# Designing a minibinder against a bacterial DUF2023 domain-containing protein

Target, a bacterial DUF2023 domain-containing protein: MFIPPVLAYKNNTPAAQFQGKTSSITEIADLRVFHHHIYEFKKGIRNLILTTEKSKYKETIASRLQKDNIDFVIHDIDKNKINVYFGAKECIDVIKTFNPKLNELSAEQDFMLGIMLGYDRVKQCARYMRIKNGEIKLGKKPL

Starting binder: MRRRIEDASDEELQELMDFFREYGASEVRRRPGGSPPSAFYRKILAMSDDELLDFVRDYYNEIYQ

All structures and binding outcomes here were computed from models of the complex, and none was measured.

## Along binder helices 1 and 3

The S26G variant was predicted to leave the binder far less able to bind than the starting design, which served as the first reference. S26, in helix 1, had no steady target contact, so lost contacts could not explain why the variant lacked a reliable pose. Glycine's flexibility may have destabilized the helix.

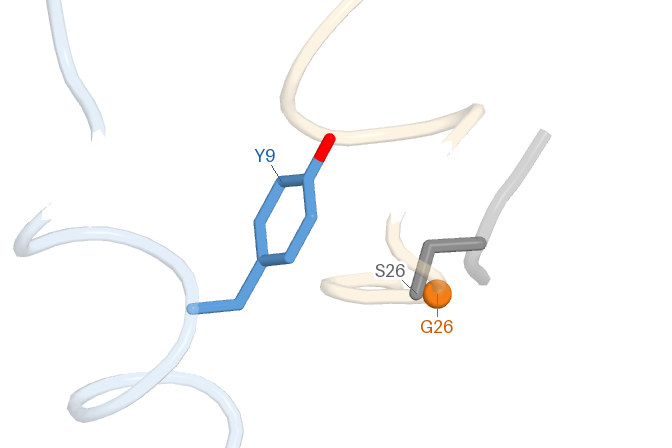
S26G near target Y9, with the old side chain in gray, the new one in orange and target residues in blue. In every panel, a dashed line is a polar contact in that particular model; the text goes by what most predictions agree on, which may be fewer bonds.

For I63F, in helix 3, the predicted verdict was a loss. Isoleucine had packed against target H35 and Y39, with a backbone hydrogen bond to target R64. Phenylalanine kept only the H35 contact, and binder F55 also lost touch with Y39 as the pose shifted. The ring probably fitted this site poorly.

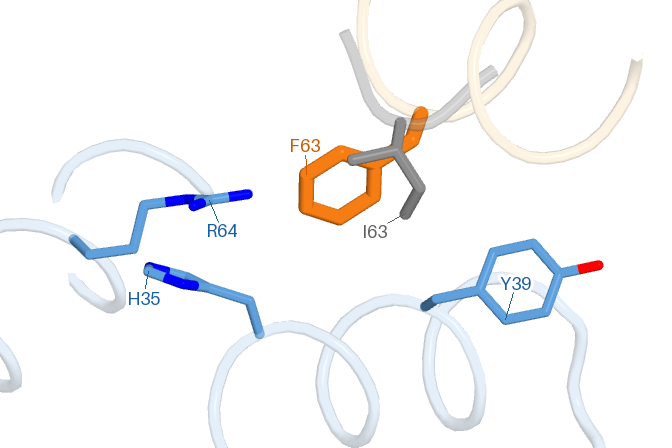
I63F with target H35, Y39 and R64.

Bearing E15L, the binder was expected to bind far less strongly. E15, in helix 1, had only grazed target R32, yet the variant had no dependable pose. Leucine may have been unsuitable beside a charged group, although so faint a contact explained little.

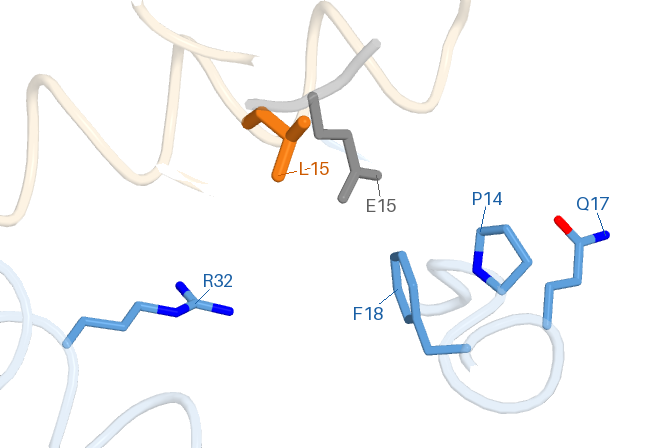
E15L with target P14, Q17, F18 and R32.

## The binder's tyrosines

The effect of Y41A was to reduce predicted binding sharply. From helix 2, Y41 had formed hydrogen bonds with target H36 and E40. Alanine has neither the reach nor the hydroxyl for these bonds, which may explain why the complex could not be modelled with confidence.

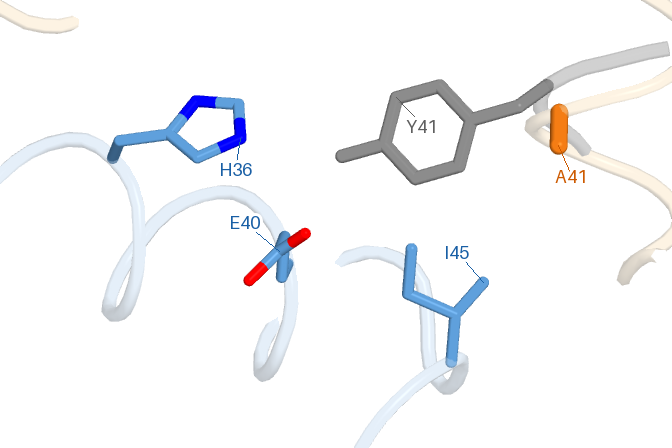
Y41A with target H36, E40 and I45.

Once Y59L was made, the modelled interaction was severely undermined. Y59, in helix 3, had packed against target H36 and Y39 and hydrogen-bonded to H36. With leucine, no reliable pose emerged, suggesting that hydrophobicity alone could not replace a flat ring carrying a hydroxyl.

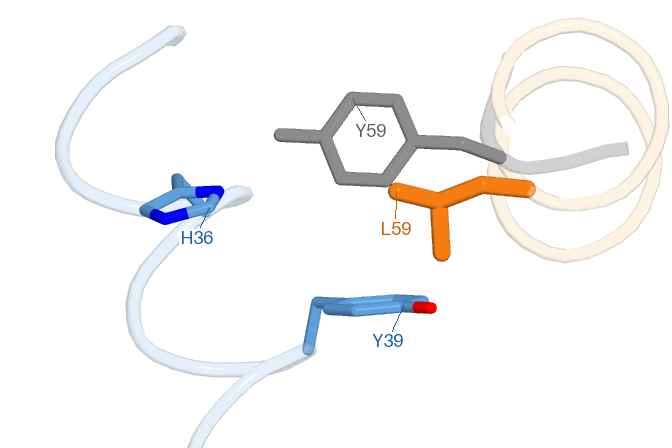
Y59L with target H36 and Y39.

The Y23G variant was predicted to be a much poorer binder. Y23, in helix 1, had rested against target H36 and formed hydrogen bonds with target E40 and R46. Glycine removed the whole side chain and may also have loosened the helix, and the binder's placement became uncertain.

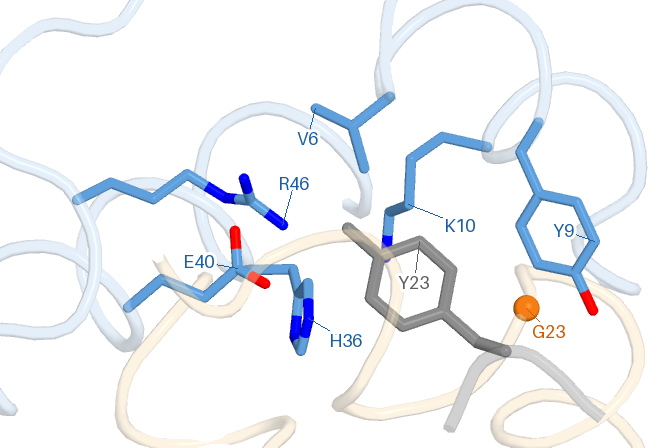
Y23G with target Y9, H36, E40 and R46.

For Y64H, the computed result was a large loss. Y64, near the end of helix 3, had made only glancing contact with target R32 and H35, yet the histidine variant had no trustworthy pose. The contacts did not account for so large an effect. The starting design remained the reference.

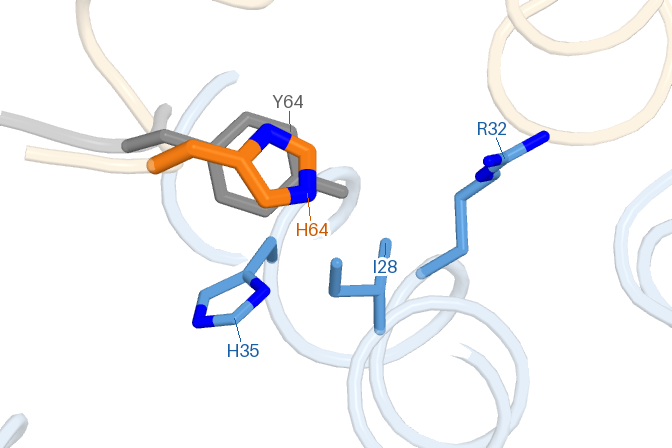
Y64H with target I28, R32 and H35.

## The loop and the end of helix 3

With R31E, the binder was expected to bind more strongly. R31, in the loop between helices 1 and 2, had hydrogen-bonded to the target's G118 backbone but also lay close to target R46, another positive charge. Glutamate merely brushed target D120, so relief of repulsion was a likelier explanation than any new bond of its own.

In the shifted pose, binder F19 packed against target R32 and binder P37 against R46, while binder Y23 lost its hydrogen bonds to E40 and R46. R31E was carried forward in the new reference.

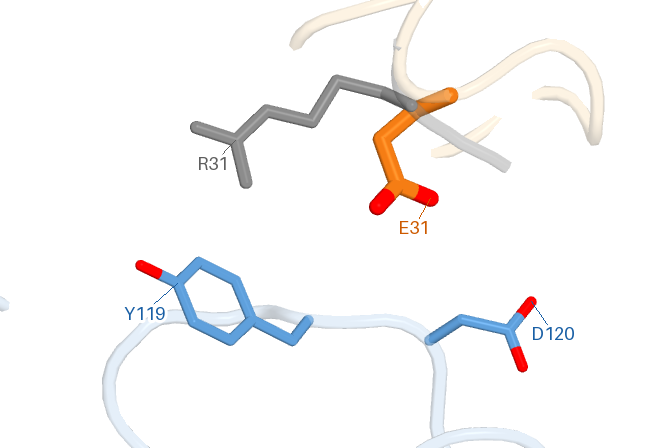
R31E with target Y119 and D120.

I63V reduced predicted binding. Like isoleucine, valine packed against target H35 and Y39 and made the backbone hydrogen bond to R64, though the pose shifted. With the partners unchanged, one possible explanation was that the shorter side chain filled the space less snugly.

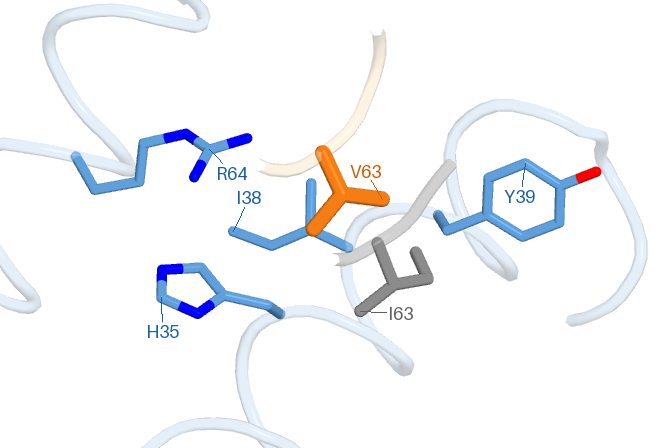
I63V with target H35, I38, Y39 and R64.

After E31N, the modelled interaction was weaker. Whereas glutamate had hardly touched the target, asparagine packed against Y119 and hydrogen-bonded to the D120 backbone. However, the pose moved, and binder F19, I63 and Y64 lost contacts with target R32, R64 and H35, respectively. These losses, or the missing negative charge, may have outweighed the local gain.

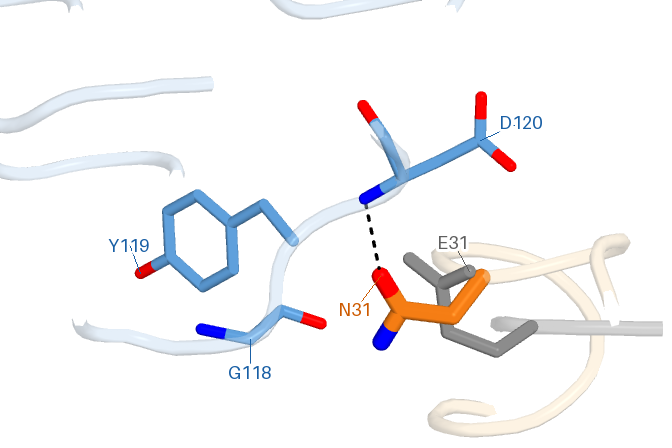
E31N with target G118, Y119 and D120.

## Side chains on helices 1 and 3

The D18S variant was predicted to leave the binder about as able to bind as the reference. Neither aspartate nor serine at this helix 1 position made steady contact with the target, consistent with a tolerant site. The mutation was not kept.

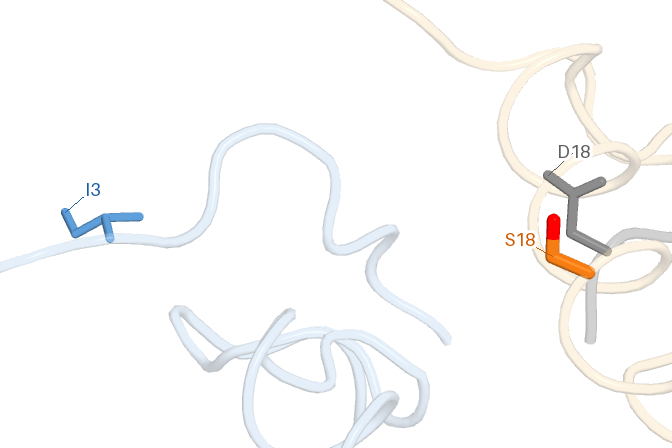
D18S near target I3.

For I63M, the predicted verdict was a loss. Methionine retained isoleucine's contacts with target H35, Y39 and R64 and also reached I38, in a shifted pose. The added contact evidently did not pay, perhaps because methionine sacrifices more freedom on binding. With phenylalanine and valine also poorer, the site seemed to suit isoleucine's particular size and shape.

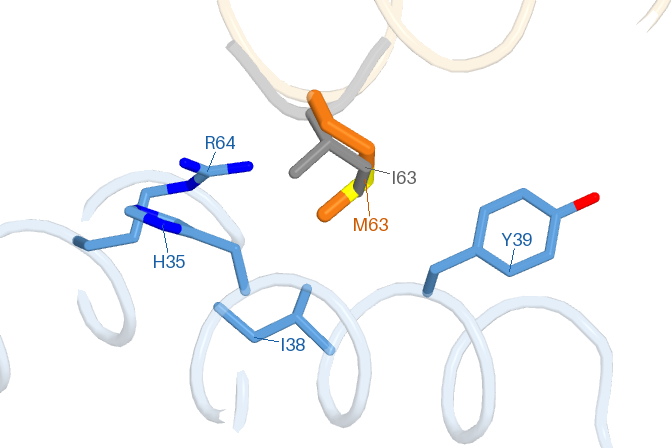
I63M with target H35, I38, Y39 and R64.

Carrying F19R in helix 1, the binder was expected to bind less strongly. F19 had packed against target R32 and H36. Arginine still lay against R32 but lost H36 and brought like charges together. Repulsion and the missing aromatic ring probably both contributed.

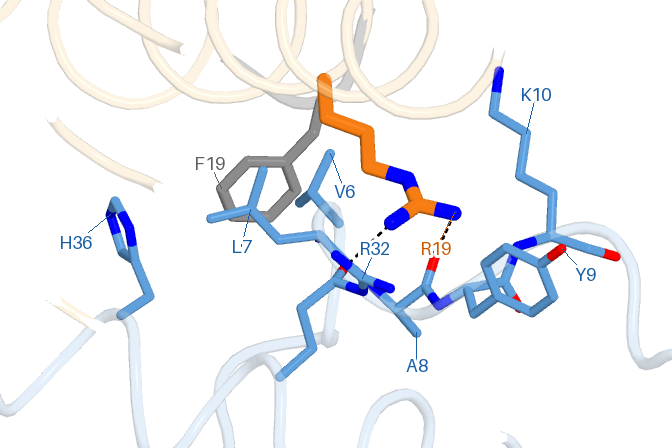
F19R with target Y9, R32 and H36.

E15T left predicted binding essentially as it was, and was not kept. In this reference, E15 packed against target Y9, whereas threonine only skimmed R32. As the pose adjusted, binder Y23 gained contacts with target E40 and binder Y59 with H36. The position therefore did not seem to require a negative charge. Comparison with E15L, tested on the earlier reference, hinted at a preference for a polar residue.

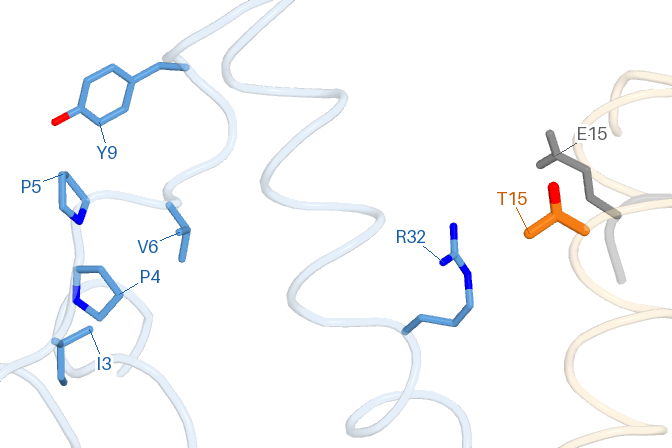
E15T with target V6, Y9 and R32.

Once F19I was introduced, the modelled interaction was greatly weakened. Isoleucine packed against target L7 and K10 instead of phenylalanine's partners, R32 and H36. The pose changed, and binder Y59 lost its hydrogen bond to H36, although Y23 and Y41 gained contacts. Together with F19R, this suggested that position 19 needed a broad ring able to reach H36.

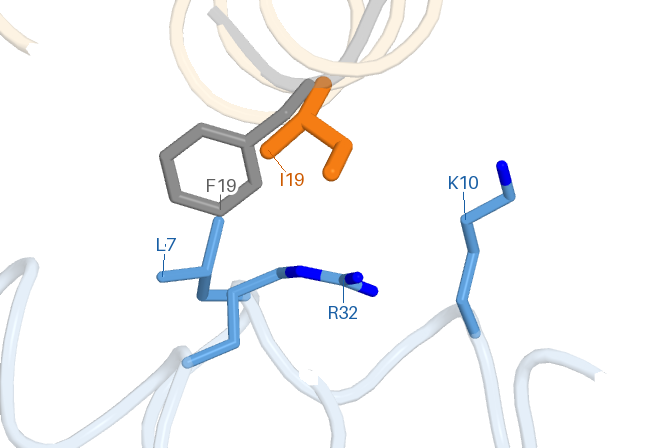
F19I with target L7, K10 and R32.

## Facing target H36 and Y39

The E62F variant was predicted to bind about as well as the reference. E62, in helix 3, had packed against target Y39 and formed a salt bridge with K43. Phenylalanine gave up the bridge but packed against Y39, K42 and K43, while binder I63 reached target I38. Nonpolar contact apparently compensated for the lost charge pair. E62 was retained.

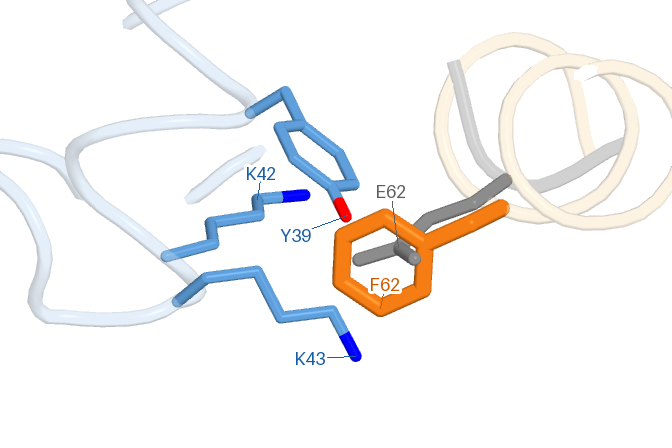
E62F with target Y39, K42 and K43.

For F20M, in helix 1, the computed result was a gain. Methionine packed against target H36, as phenylalanine had, so the differences lay with its neighbors. Binder Y41 and Y59 now packed against H36 too, and binder F19 reached target V33. The slimmer, more flexible side chain may have let the surrounding rings settle closer. This variant, carrying R31E and F20M, became the reference.

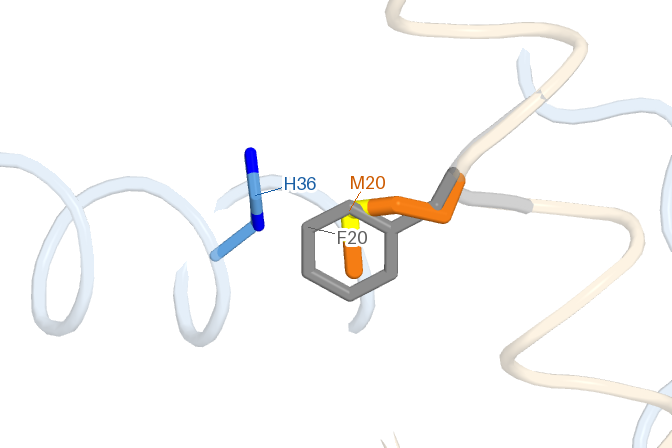
F20M with target H36.

With Y23H, the binder was expected to bind far less strongly. In the reference, Y23 packed against target Y9, H36 and E40 and hydrogen-bonded to E40. Histidine kept the hydrogen bond but lost the packing as the pose shifted. As with Y23G, the result pointed to the importance of tyrosine's large ring, for which a hydrogen bond alone seemed no substitute.

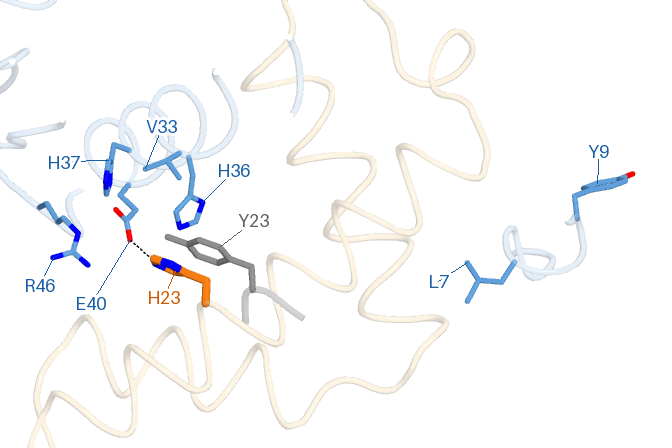
Y23H with target Y9, H36, E40 and R46.

## The complete interface

The best design combined F20M and R31E. It had a confidently modelled interface and was predicted to bind far better than the starting design.

Final binder: MRRRIEDASDEELQELMDFMREYGASEVRREPGGSPPSAFYRKILAMSDDELLDFVRDYYNEIYQ

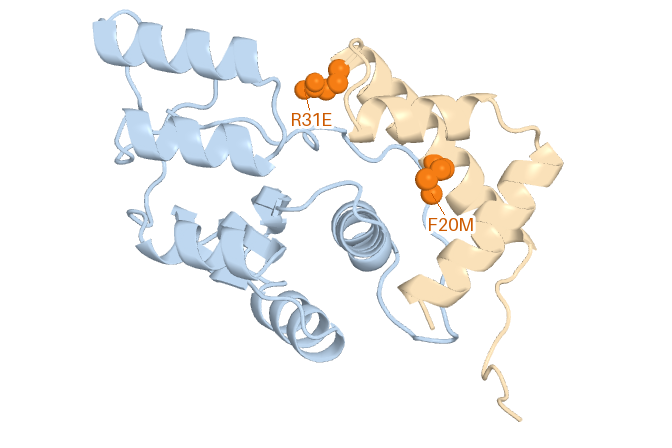
The final complex, with the target in pale blue, the binder in pale orange and the side chains changed by F20M and R31E as orange spheres.

## What this target asks of a binder

The predictions favored a cluster of aromatic side chains around target H36, Y39 and E40. On the binder, this meant phenylalanine at 19 and tyrosines at 23, 41 and 59, with the tyrosines supplying both packing and hydrogen bonds. Position 20 did better with flexible methionine than with another ring. Isoleucine suited position 63, against target H35 and Y39, better than the smaller, longer or aromatic alternatives tried. Tyrosine was also preferred to histidine at 64, which packed against target F18, Q19 and H35 in the final model.

At the margins, the models favored glutamate at binder position 31 and tolerated serine at 18, threonine at 15 and phenylalanine at 62. Binder P37 and F40 packed against target I45, and binder E27 paired with target R46, but these positions were not varied.

The predictions argued against positive charges close to target R32 or R46, glycine at 23 or 26 in helix 1, leucine at 15, and smaller replacements for the rings at 19, 23, 41, 59 and 64. Extra contacts at a mutated residue were no guarantee of better predicted binding, and the favored side chains appeared to be those that let the rest of the interface fit.